The target is a four helix bundle protein from Planctomycetota.

Target sequence: MVKSHEELEVWQKAIDLVDSAYGIAVGLPDQERFGLISQLQRAAVSVPANIAEGAGRDSTKEFLRHLSIARGSLAEVSTFFVIIERRGYASPETLNAARALLDQVGRLLSGLQRYLRKKLDKA

Starting minibinder sequence: MSIKKKFRILLKMPIGKDILVFVLKKGAEKLPNKKQMEKMLKWLIENPDATREEIEKEMDRIAKS

In silico complex, binder last:
């Protein structure tokens, strides 16, 4: 599972993003239940899920592979926030808070990836 | 209690993060309503020794409510 302080921090912040995404989903219209709501929630959950799964692997290469998947999911969440904004489904204040979380997760993820790439280069 | 607070409680418990990851992935598929996910996490807090089978069964029950 998660094994270090850095891994725990990015995982915890990713859970904060999941909570925020579920909060935004409450405000979406019911016709989006099997579309935008489902897709947003899947993408958001994929972030901490891949961090945790990668951290459970014994291989730095496998960990980096899972973190790459997590980053792709972050990009999906960012895209869904743009769609939600353009549809007028959520207030700017709500979306700004969620984007701040997304940015924090992205920065923490990049730091972890950089650290692991250095570790792999030394092996 | 919010999803965030329930997750933080679960992180401190001896449930194992692989079980929490399982609940997150399945919950996103089966429990799109925030209240449903909150119910599932509350149940997991109350049932820390639950098996994956028991978790799926409870998810299915919540999804139908």
């Amino acid at each position: 599972m998660v094994k270090s302080h850095e891994e725990l921090e990015v995982w915890q912040k990713a859970i904060d993003l999941v909570d925020s995404a579920y909060g935004i989903a409450v405000g979406l219209p019911d016709q989006e239940r099997f579309g935008l709501i489902s897709q947003l929630q899947r993408a958001a959950v994929s972030v901490p899920a891949n961090i945790a799964e990668g951290a459970g692997r014994d291989s730095t290469k496998e960990f980096l592979r899972h973190l790459s998947i997590a980053r792709g999911s972050l990009a999906e969440v960012s895209t869904f926030f743009v769609i939600i904004e353009r549809r007028g489904y959520a207030s700017p204040e709500t979306l700004n808070a969620a984007r701040a979380l997304l940015d924090q997760v992205g920065r923490l993820l990049s730091g972890l990836q950089r650290y692991l790439r250095k570790k792999l280069d030394k092996a | 209690m919010s999803i965030k607070k329930k997750f933080r409680i679960l992180l401190k418990m001896p449930i194992g993060k692989d079980i929490l990851v399982f609940v997150l992935k399945k919950g996103a598929e089966k429990l799109p309503n925030k209240k449903q996910m909150e119910k599932m996490l509350k149940w997991l807090i109350e049932n820390p020794d639950a098996t994956r089978e028991e978790i799926e069964k409870e998810m299915d029950r919540i999804a139908k409510s």

All structures and binding effects described here, however plausible, are computed predictions and have not been measured.

## Variant 1: K34Y

Lys34, in the binder's third helix, becomes tyrosine. The starting design has no reliable placement on the target, so the lysine has no contacts to assign. The change is predicted to be deleterious and is dropped. The placement stays uncertain with the aromatic side chain, leaving no structural explanation.

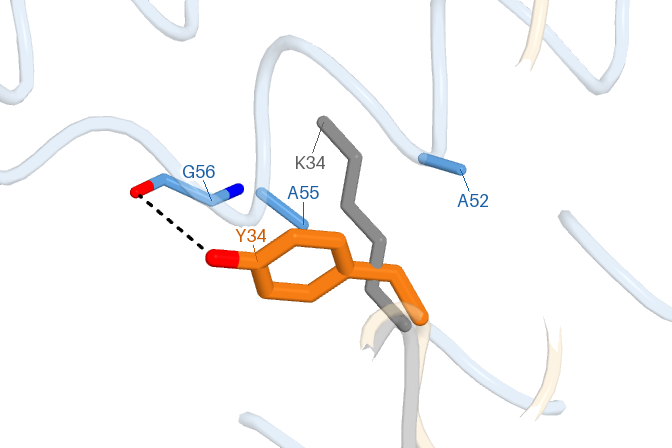
K34Y near target Ala52, Ala55 and Gly56, with the old binder laid onto the new pose, the old side chain gray, the new one orange and target residues blue. In every panel, a dashed line is a polar contact in that particular model; the text follows the consensus of the predictions, so the two can differ.

## Variant 2: M40F

Phenylalanine replaces the flexible Met40, also in the binder's third helix and also without known partners. This variant ranks lower than the starting design, which stays in place. The model again finds no dependable binding mode, so the cost of the rigid ring cannot be traced to a contact.

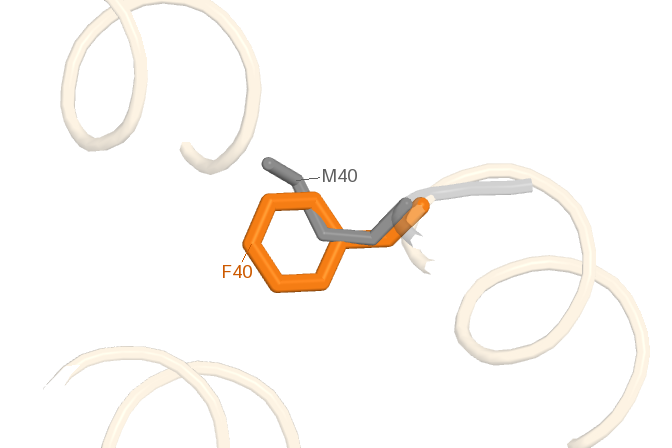
M40F, with the old binder laid onto the new pose and no target residue close enough to draw.

## Variant 3: L31I

Leu31, a binder loop residue with no assignable contacts, becomes isoleucine, which moves the side chain's branch closer to the backbone. The result is inferior to the starting design by the score and is set aside. Its position on the target is too uncertain to suggest why.

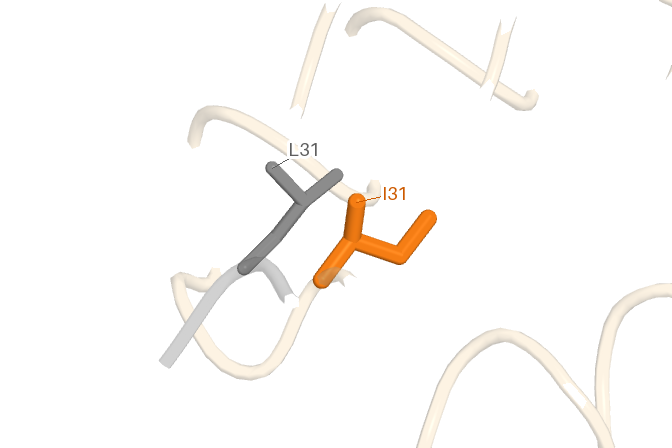
L31I, with no target residue within drawing distance.

## Variant 4: K25R+K34Y

Lys25 in the binder's second helix becomes arginine, and Lys34 in its third becomes tyrosine. Neither lysine has a defined partner. The pair brings a large predicted gain and becomes the best design so far.

The binder now has a defined pose. Its Arg25 packs against target Ala49 and forms a salt bridge with target Glu53. Its Tyr34 hydrogen bonds to target Asp19 and lies against the target's Asp19, Tyr22, Gly23 and Val26. Since K34Y alone ranks lower than the start, arginine makes the difference when tyrosine is present. K25R is untested alone, but the two may work together by anchoring separate parts of the surface.

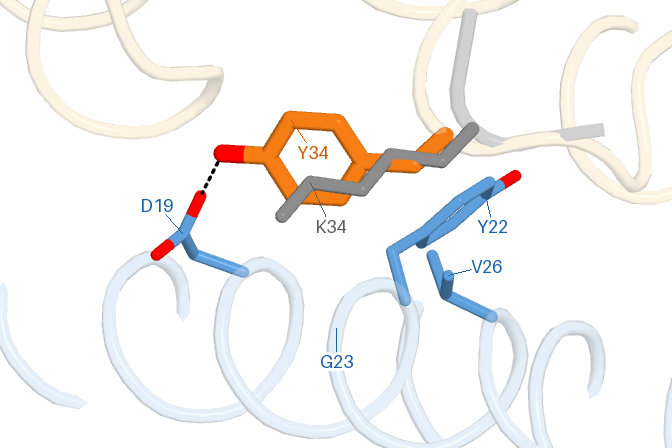
K34Y with target Asp19, Tyr22, Gly23 and Val26.

## Variant 5: R25Q

Glutamine replaces binder Arg25, which rests on target Ala49 and pairs with target Glu53. The variant is expected to be a far weaker binder than the best design so far, and arginine stays. No reliable pose remains. Glutamine is shorter and uncharged, so loss of the salt bridge is a likely cause.

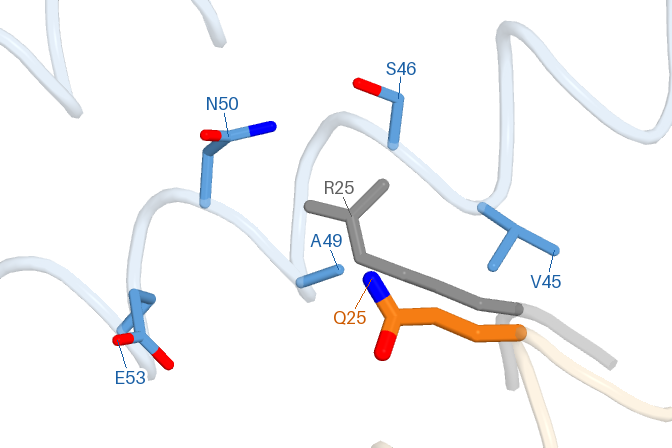
R25Q with target Val45, Ser46, Ala49, Asn50 and Glu53.

## Variant 6: N33R

Binder Asn33, a loop residue that only grazes target Tyr22, becomes arginine. The predicted loss is large, and the change is discarded. The binder can no longer be placed with confidence, which so light a contact does not explain. Asparagine may support a loop shape that positions the neighbouring binder Tyr34, or arginine may be too bulky here.

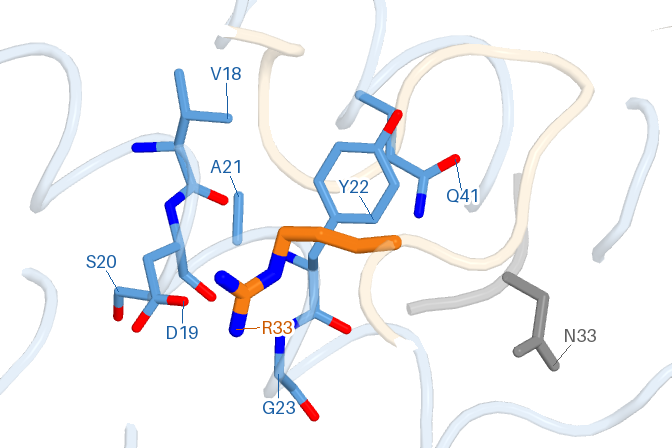
N33R laid onto the earlier design's pose, near target residues including Asp19, Tyr22 and Gln41.

## Variant 7: Y34G

Glycine removes the side chain of binder Tyr34, which hydrogen bonds to target Asp19 and covers the target patch around Tyr22, Gly23 and Val26. This variant ranks far lower, so tyrosine is retained. The pose becomes uncertain, probably because glycine supplies neither the packing surface nor the hydroxyl. It may also loosen the binder's third helix.

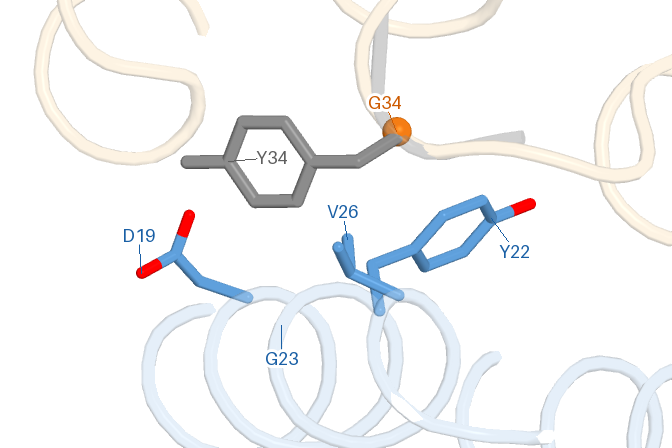
Y34G laid onto the earlier design's pose, with target Asp19, Tyr22, Gly23 and Val26.

## Variant 8: R8K+R25H

Two binder arginines change together. Arg8, in the first helix and salt bridged to target Asp16, becomes lysine, while Arg25, which contacts target Ala49 and Glu53, becomes histidine. The combination is predicted to be strongly deleterious and is not kept.

There is no trustworthy pose from which to read new contacts. Lysine keeps its charge, whereas histidine is short and mostly neutral. That makes position 25 the likelier source of trouble, although the two effects are not separated.

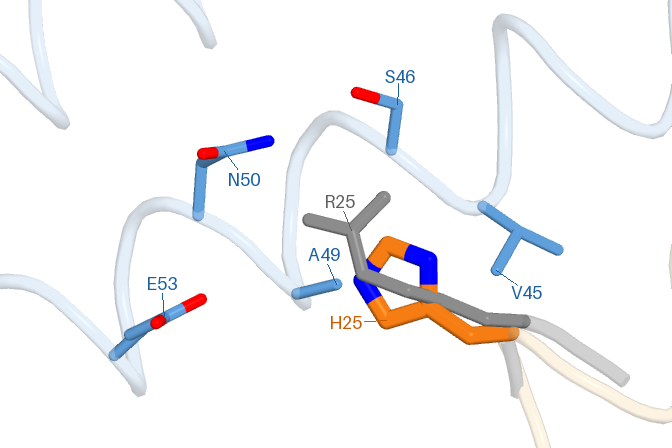
R25H with target Val45, Ser46, Ala49, Asn50 and Glu53.

## Variant 9: I3K

Ile3, in the binder's first helix, becomes lysine. The isoleucine packs against target Asp19 and Tyr22 and makes a backbone hydrogen bond to that aspartate. By the score the variant is far inferior, and isoleucine stays. The binding mode is no longer well defined. Although lysine could in principle pair with the aspartate, this site seems to need compact nonpolar packing more than a complementary charge.

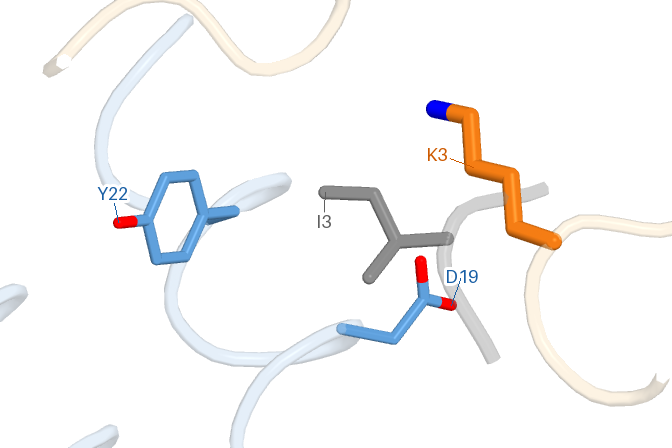
I3K with target Asp19 and Tyr22.

## Variant 10: L31I

Isoleucine again replaces binder Leu31, now in the design carrying K25R+K34Y, where the leucine lightly brushes target Tyr22 and Gln41. The variant ranks far higher and becomes the best design so far.

Binder Ile31 has only a marginal contact with target Tyr22, and binder Pro32 stops packing against target Arg33, so the contacts do not account for the gain. Branching near the backbone may favor a useful loop shape. The same change ranks lower in the starting design, which suggests that it helps only once other residues hold the binder in place.

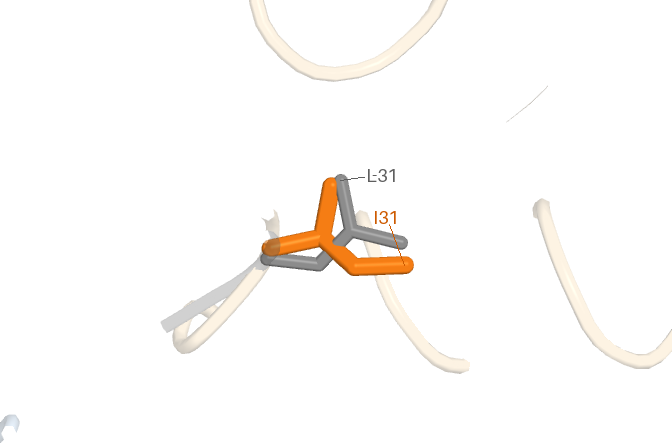
L31I, with no target residue near enough to be shown.

## Variant 11: I3N+R25H

Asparagine replaces binder Ile3, which sits against target Asp19 and Tyr22, and histidine replaces binder Arg25, the partner of target Ala49 and Glu53. A large predicted loss follows, and neither change is carried forward. The model cannot settle on a pose. Nonpolar packing and a salt bridge are plausibly weakened together, but their shares of the loss are unknown.

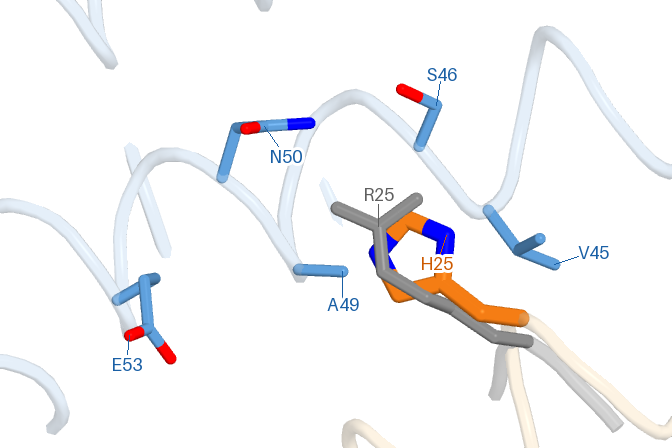
The R25H change beside target Val45, Ser46, Ala49, Asn50 and Glu53.

## Variant 12: Y34F

Binder Tyr34 becomes phenylalanine, keeping its ring but not its hydroxyl. The tyrosine hydrogen bonds to target Asp19 and also packs against target Tyr22, Gly23 and Val26. This variant is expected to be a much weaker binder and is dropped. Even with the ring present, no dependable pose is found. Together with Y34G, this points to the hydroxyl, probably through its bond to the aspartate, as an important part of the anchor.

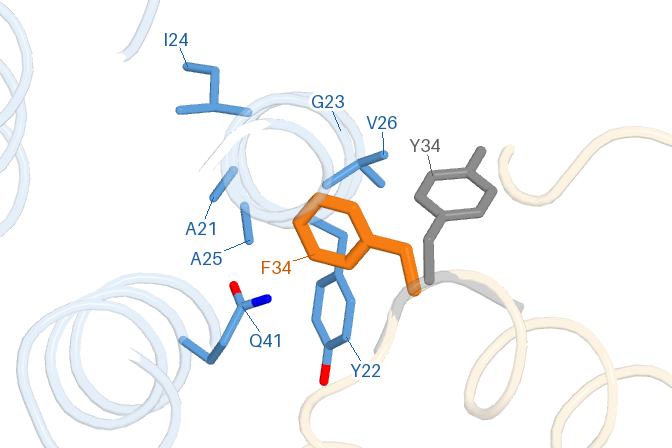
Y34F laid onto the earlier design's pose, near target residues including Tyr22, Gly23, Val26 and Gln41.

## Variant 13: I3K

Lysine replaces binder Ile3, the contact for target Asp19 and Tyr22, this time with L31I present. The change is predicted to be highly deleterious, and the best design so far stands. As before, the placement becomes unreliable. The altered loop evidently does not compensate, which supports a need for nonpolar packing at position 3.

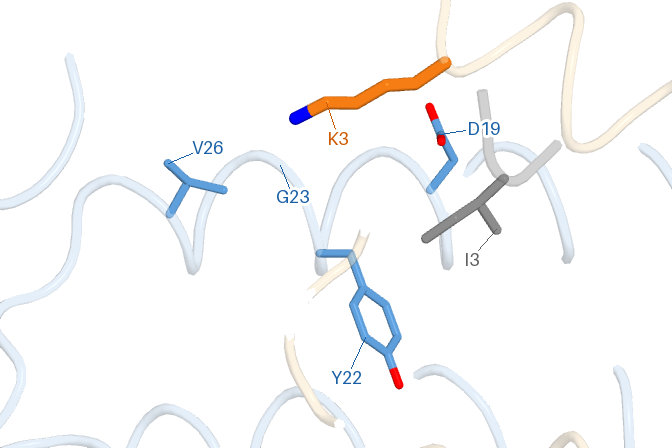
I3K laid onto the earlier design's pose, with target Asp19, Tyr22, Gly23 and Val26.

## Variant 14: K17M

Lys17, in the binder's second helix, makes no consistent contact with the target and is changed to methionine. This is predicted to be beneficial, giving a new best design so far. Binder Met17 packs against target Val2, Trp11 and Ala52. A flexible, uncharged side chain probably fits this hydrophobic patch without the cost of burying a lysine's charge, and so extends the interface.

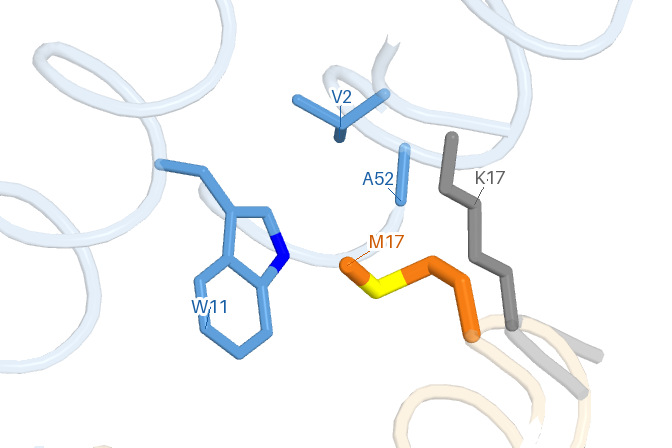
K17M with target Val2, Trp11 and Ala52.

## Variant 15: P32L

Leucine replaces binder Pro32, a loop residue with a backbone hydrogen bond to target Gln41. The variant is superior by the score and is carried forward.

Binder Leu32 keeps that bond, and the contacts shift elsewhere. Binder Ile31 now packs against target Phe34 and Ser38, and binder Phe7 against target Trp11, while binder Ala28 loses its contact with target Gln41. Releasing the proline's backbone constraint may let the loop and helices settle more closely, so the benefit appears to be indirect.

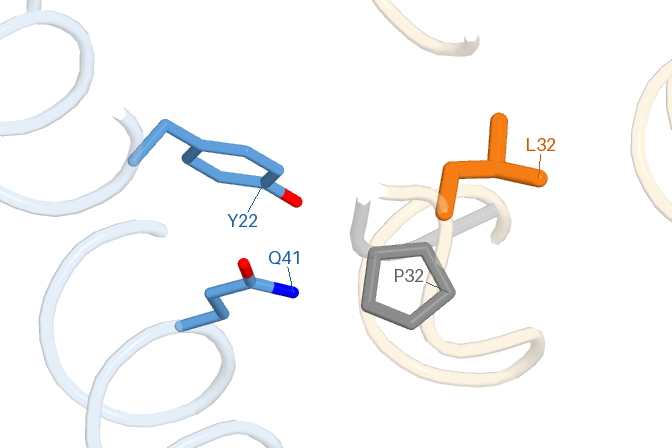
P32L with target Tyr22 and Gln41.

## Variant 16: R25V

Binder Arg25, still lying on target Ala49 and paired with target Glu53, becomes valine. The result ranks far below the best design so far and is discarded. No convincing pose survives, despite the packing added since the earlier changes at this position. Valine is short, neutral and less suited to a helix, and its result fits a need for a long, positively charged side chain.

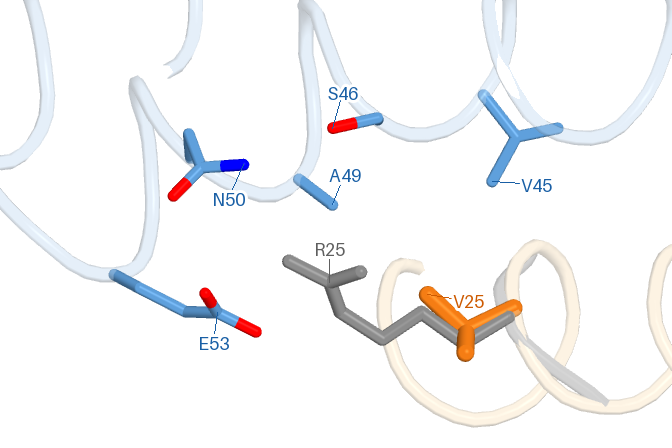
R25V laid onto the earlier design's pose, with target Val45, Ser46, Ala49, Asn50 and Glu53.

## Variant 17: D49G

Glycine replaces binder Asp49, a loop residue with no persistent target contact. The change is predicted to be neutral and is not adopted. Glycine makes no lasting contact either. This loop probably lies outside the interface, where losing a charge and adding flexibility matter little.

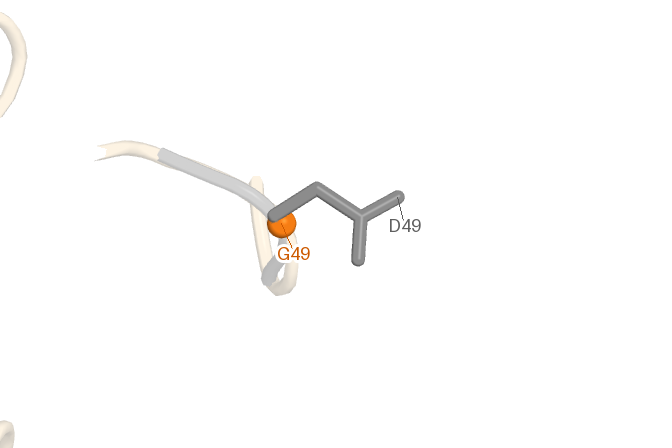
D49G, with no target residue close enough to draw.

## Variant 18: S2R+R25K

Binder Ser2, in the N-terminal loop and just touching target Asp19, becomes arginine. Binder Arg25, which contacts target Ala49 and Glu53, returns to lysine. The pair is expected to give a weaker binder and is not kept.

Binder Arg2 still only skims target Asp19, while binder Lys25 preserves both the packing and the salt bridge, so the contacts do not explain the loss and either change could be responsible. The loss is milder than with glutamine or valine at position 25, consistent with charge being important. Lysine supports a pose here but not in variant 1, perhaps because the rest of the interface is now more developed.

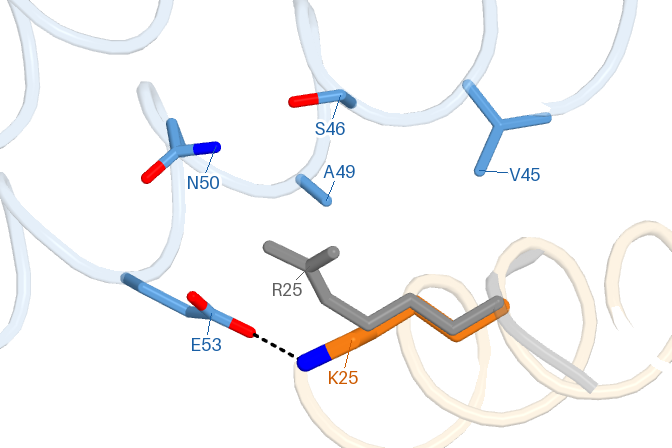
R25K with target Val45, Ser46, Ala49, Asn50 and Glu53.

## Variant 19: G16P

Gly16, in the loop before the binder's second helix, has no stable target contact and becomes proline. The predicted loss is large, so glycine stays.

Proline makes no stable contact either, but the binder's first helix changes partners. Its Ile3 loses the backbone hydrogen bond to target Asp19 and the packing against target Asp19 and Tyr22. Binder Phe7 now touches both of those residues, and binder Arg8 touches the aspartate. Proline probably forces a different turn that displaces the helix, and the replacement contacts do not appear to compensate.

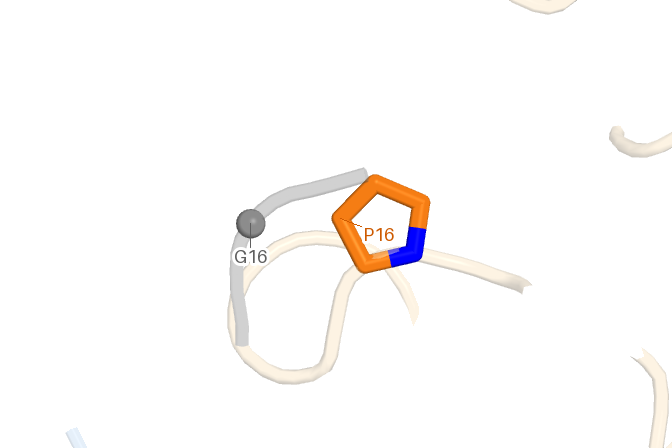
G16P, with no target residue within drawing distance.

## The final design and what the target wants

The best design overall is variant 15, which carries K17M+K25R+L31I+P32L+K34Y. It ranks far higher than the start, and its interface is predicted with confidence.

Final sequence: MSIKKKFRILLKMPIGMDILVFVLRKGAEKILNYKQMEKMLKWLIENPDATREEIEKEMDRIAKS

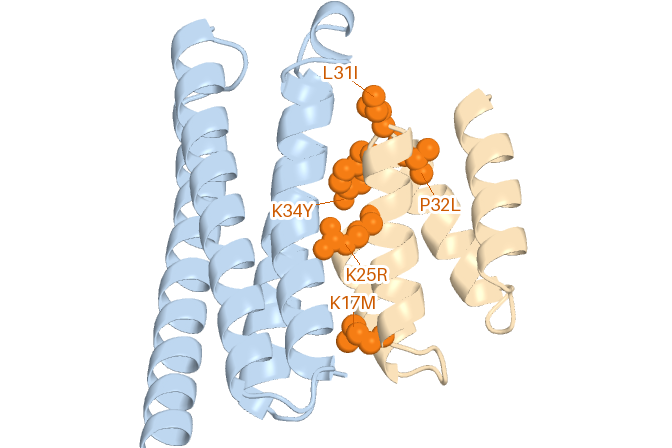
The final complex, with the target pale blue, the binder pale orange and side chains that differ from the start as orange spheres.

The predictions favor a hydrophobic contact surface held in place by polar anchors. At binder position 25 they favor a long, positive side chain that reaches target Glu53, with arginine the best supported. At position 34 they favor tyrosine, which both packs around target Tyr22 and hydrogen bonds to target Asp19. Position 3 prefers nonpolar isoleucine to lysine, and position 17 prefers methionine against the target's Met1, Val2, Trp11 and Ala52.

Other modelled contacts are not tested individually. Binder Phe7 and Leu11 pack around target Trp11, while binder Val21, Leu24 and Ala28 together cover target Ile15, Val45, Ala49 and Glu53. Binder Lys4 lies against target Asp16 and Asp19, and binder Arg8 forms a salt bridge with target Asp16.

With the anchors in place, the predictions favor Ile31 and Leu32 in the binder loop that meets target Phe34, Ser38 and Gln41. They argue against removing the charge at binder position 25, removing the hydroxyl at 34, or placing lysine at 3. They also disfavor proline at 16 and arginine at 33, where the original glycine and asparagine make little or no contact but may shape the loops that position the anchors.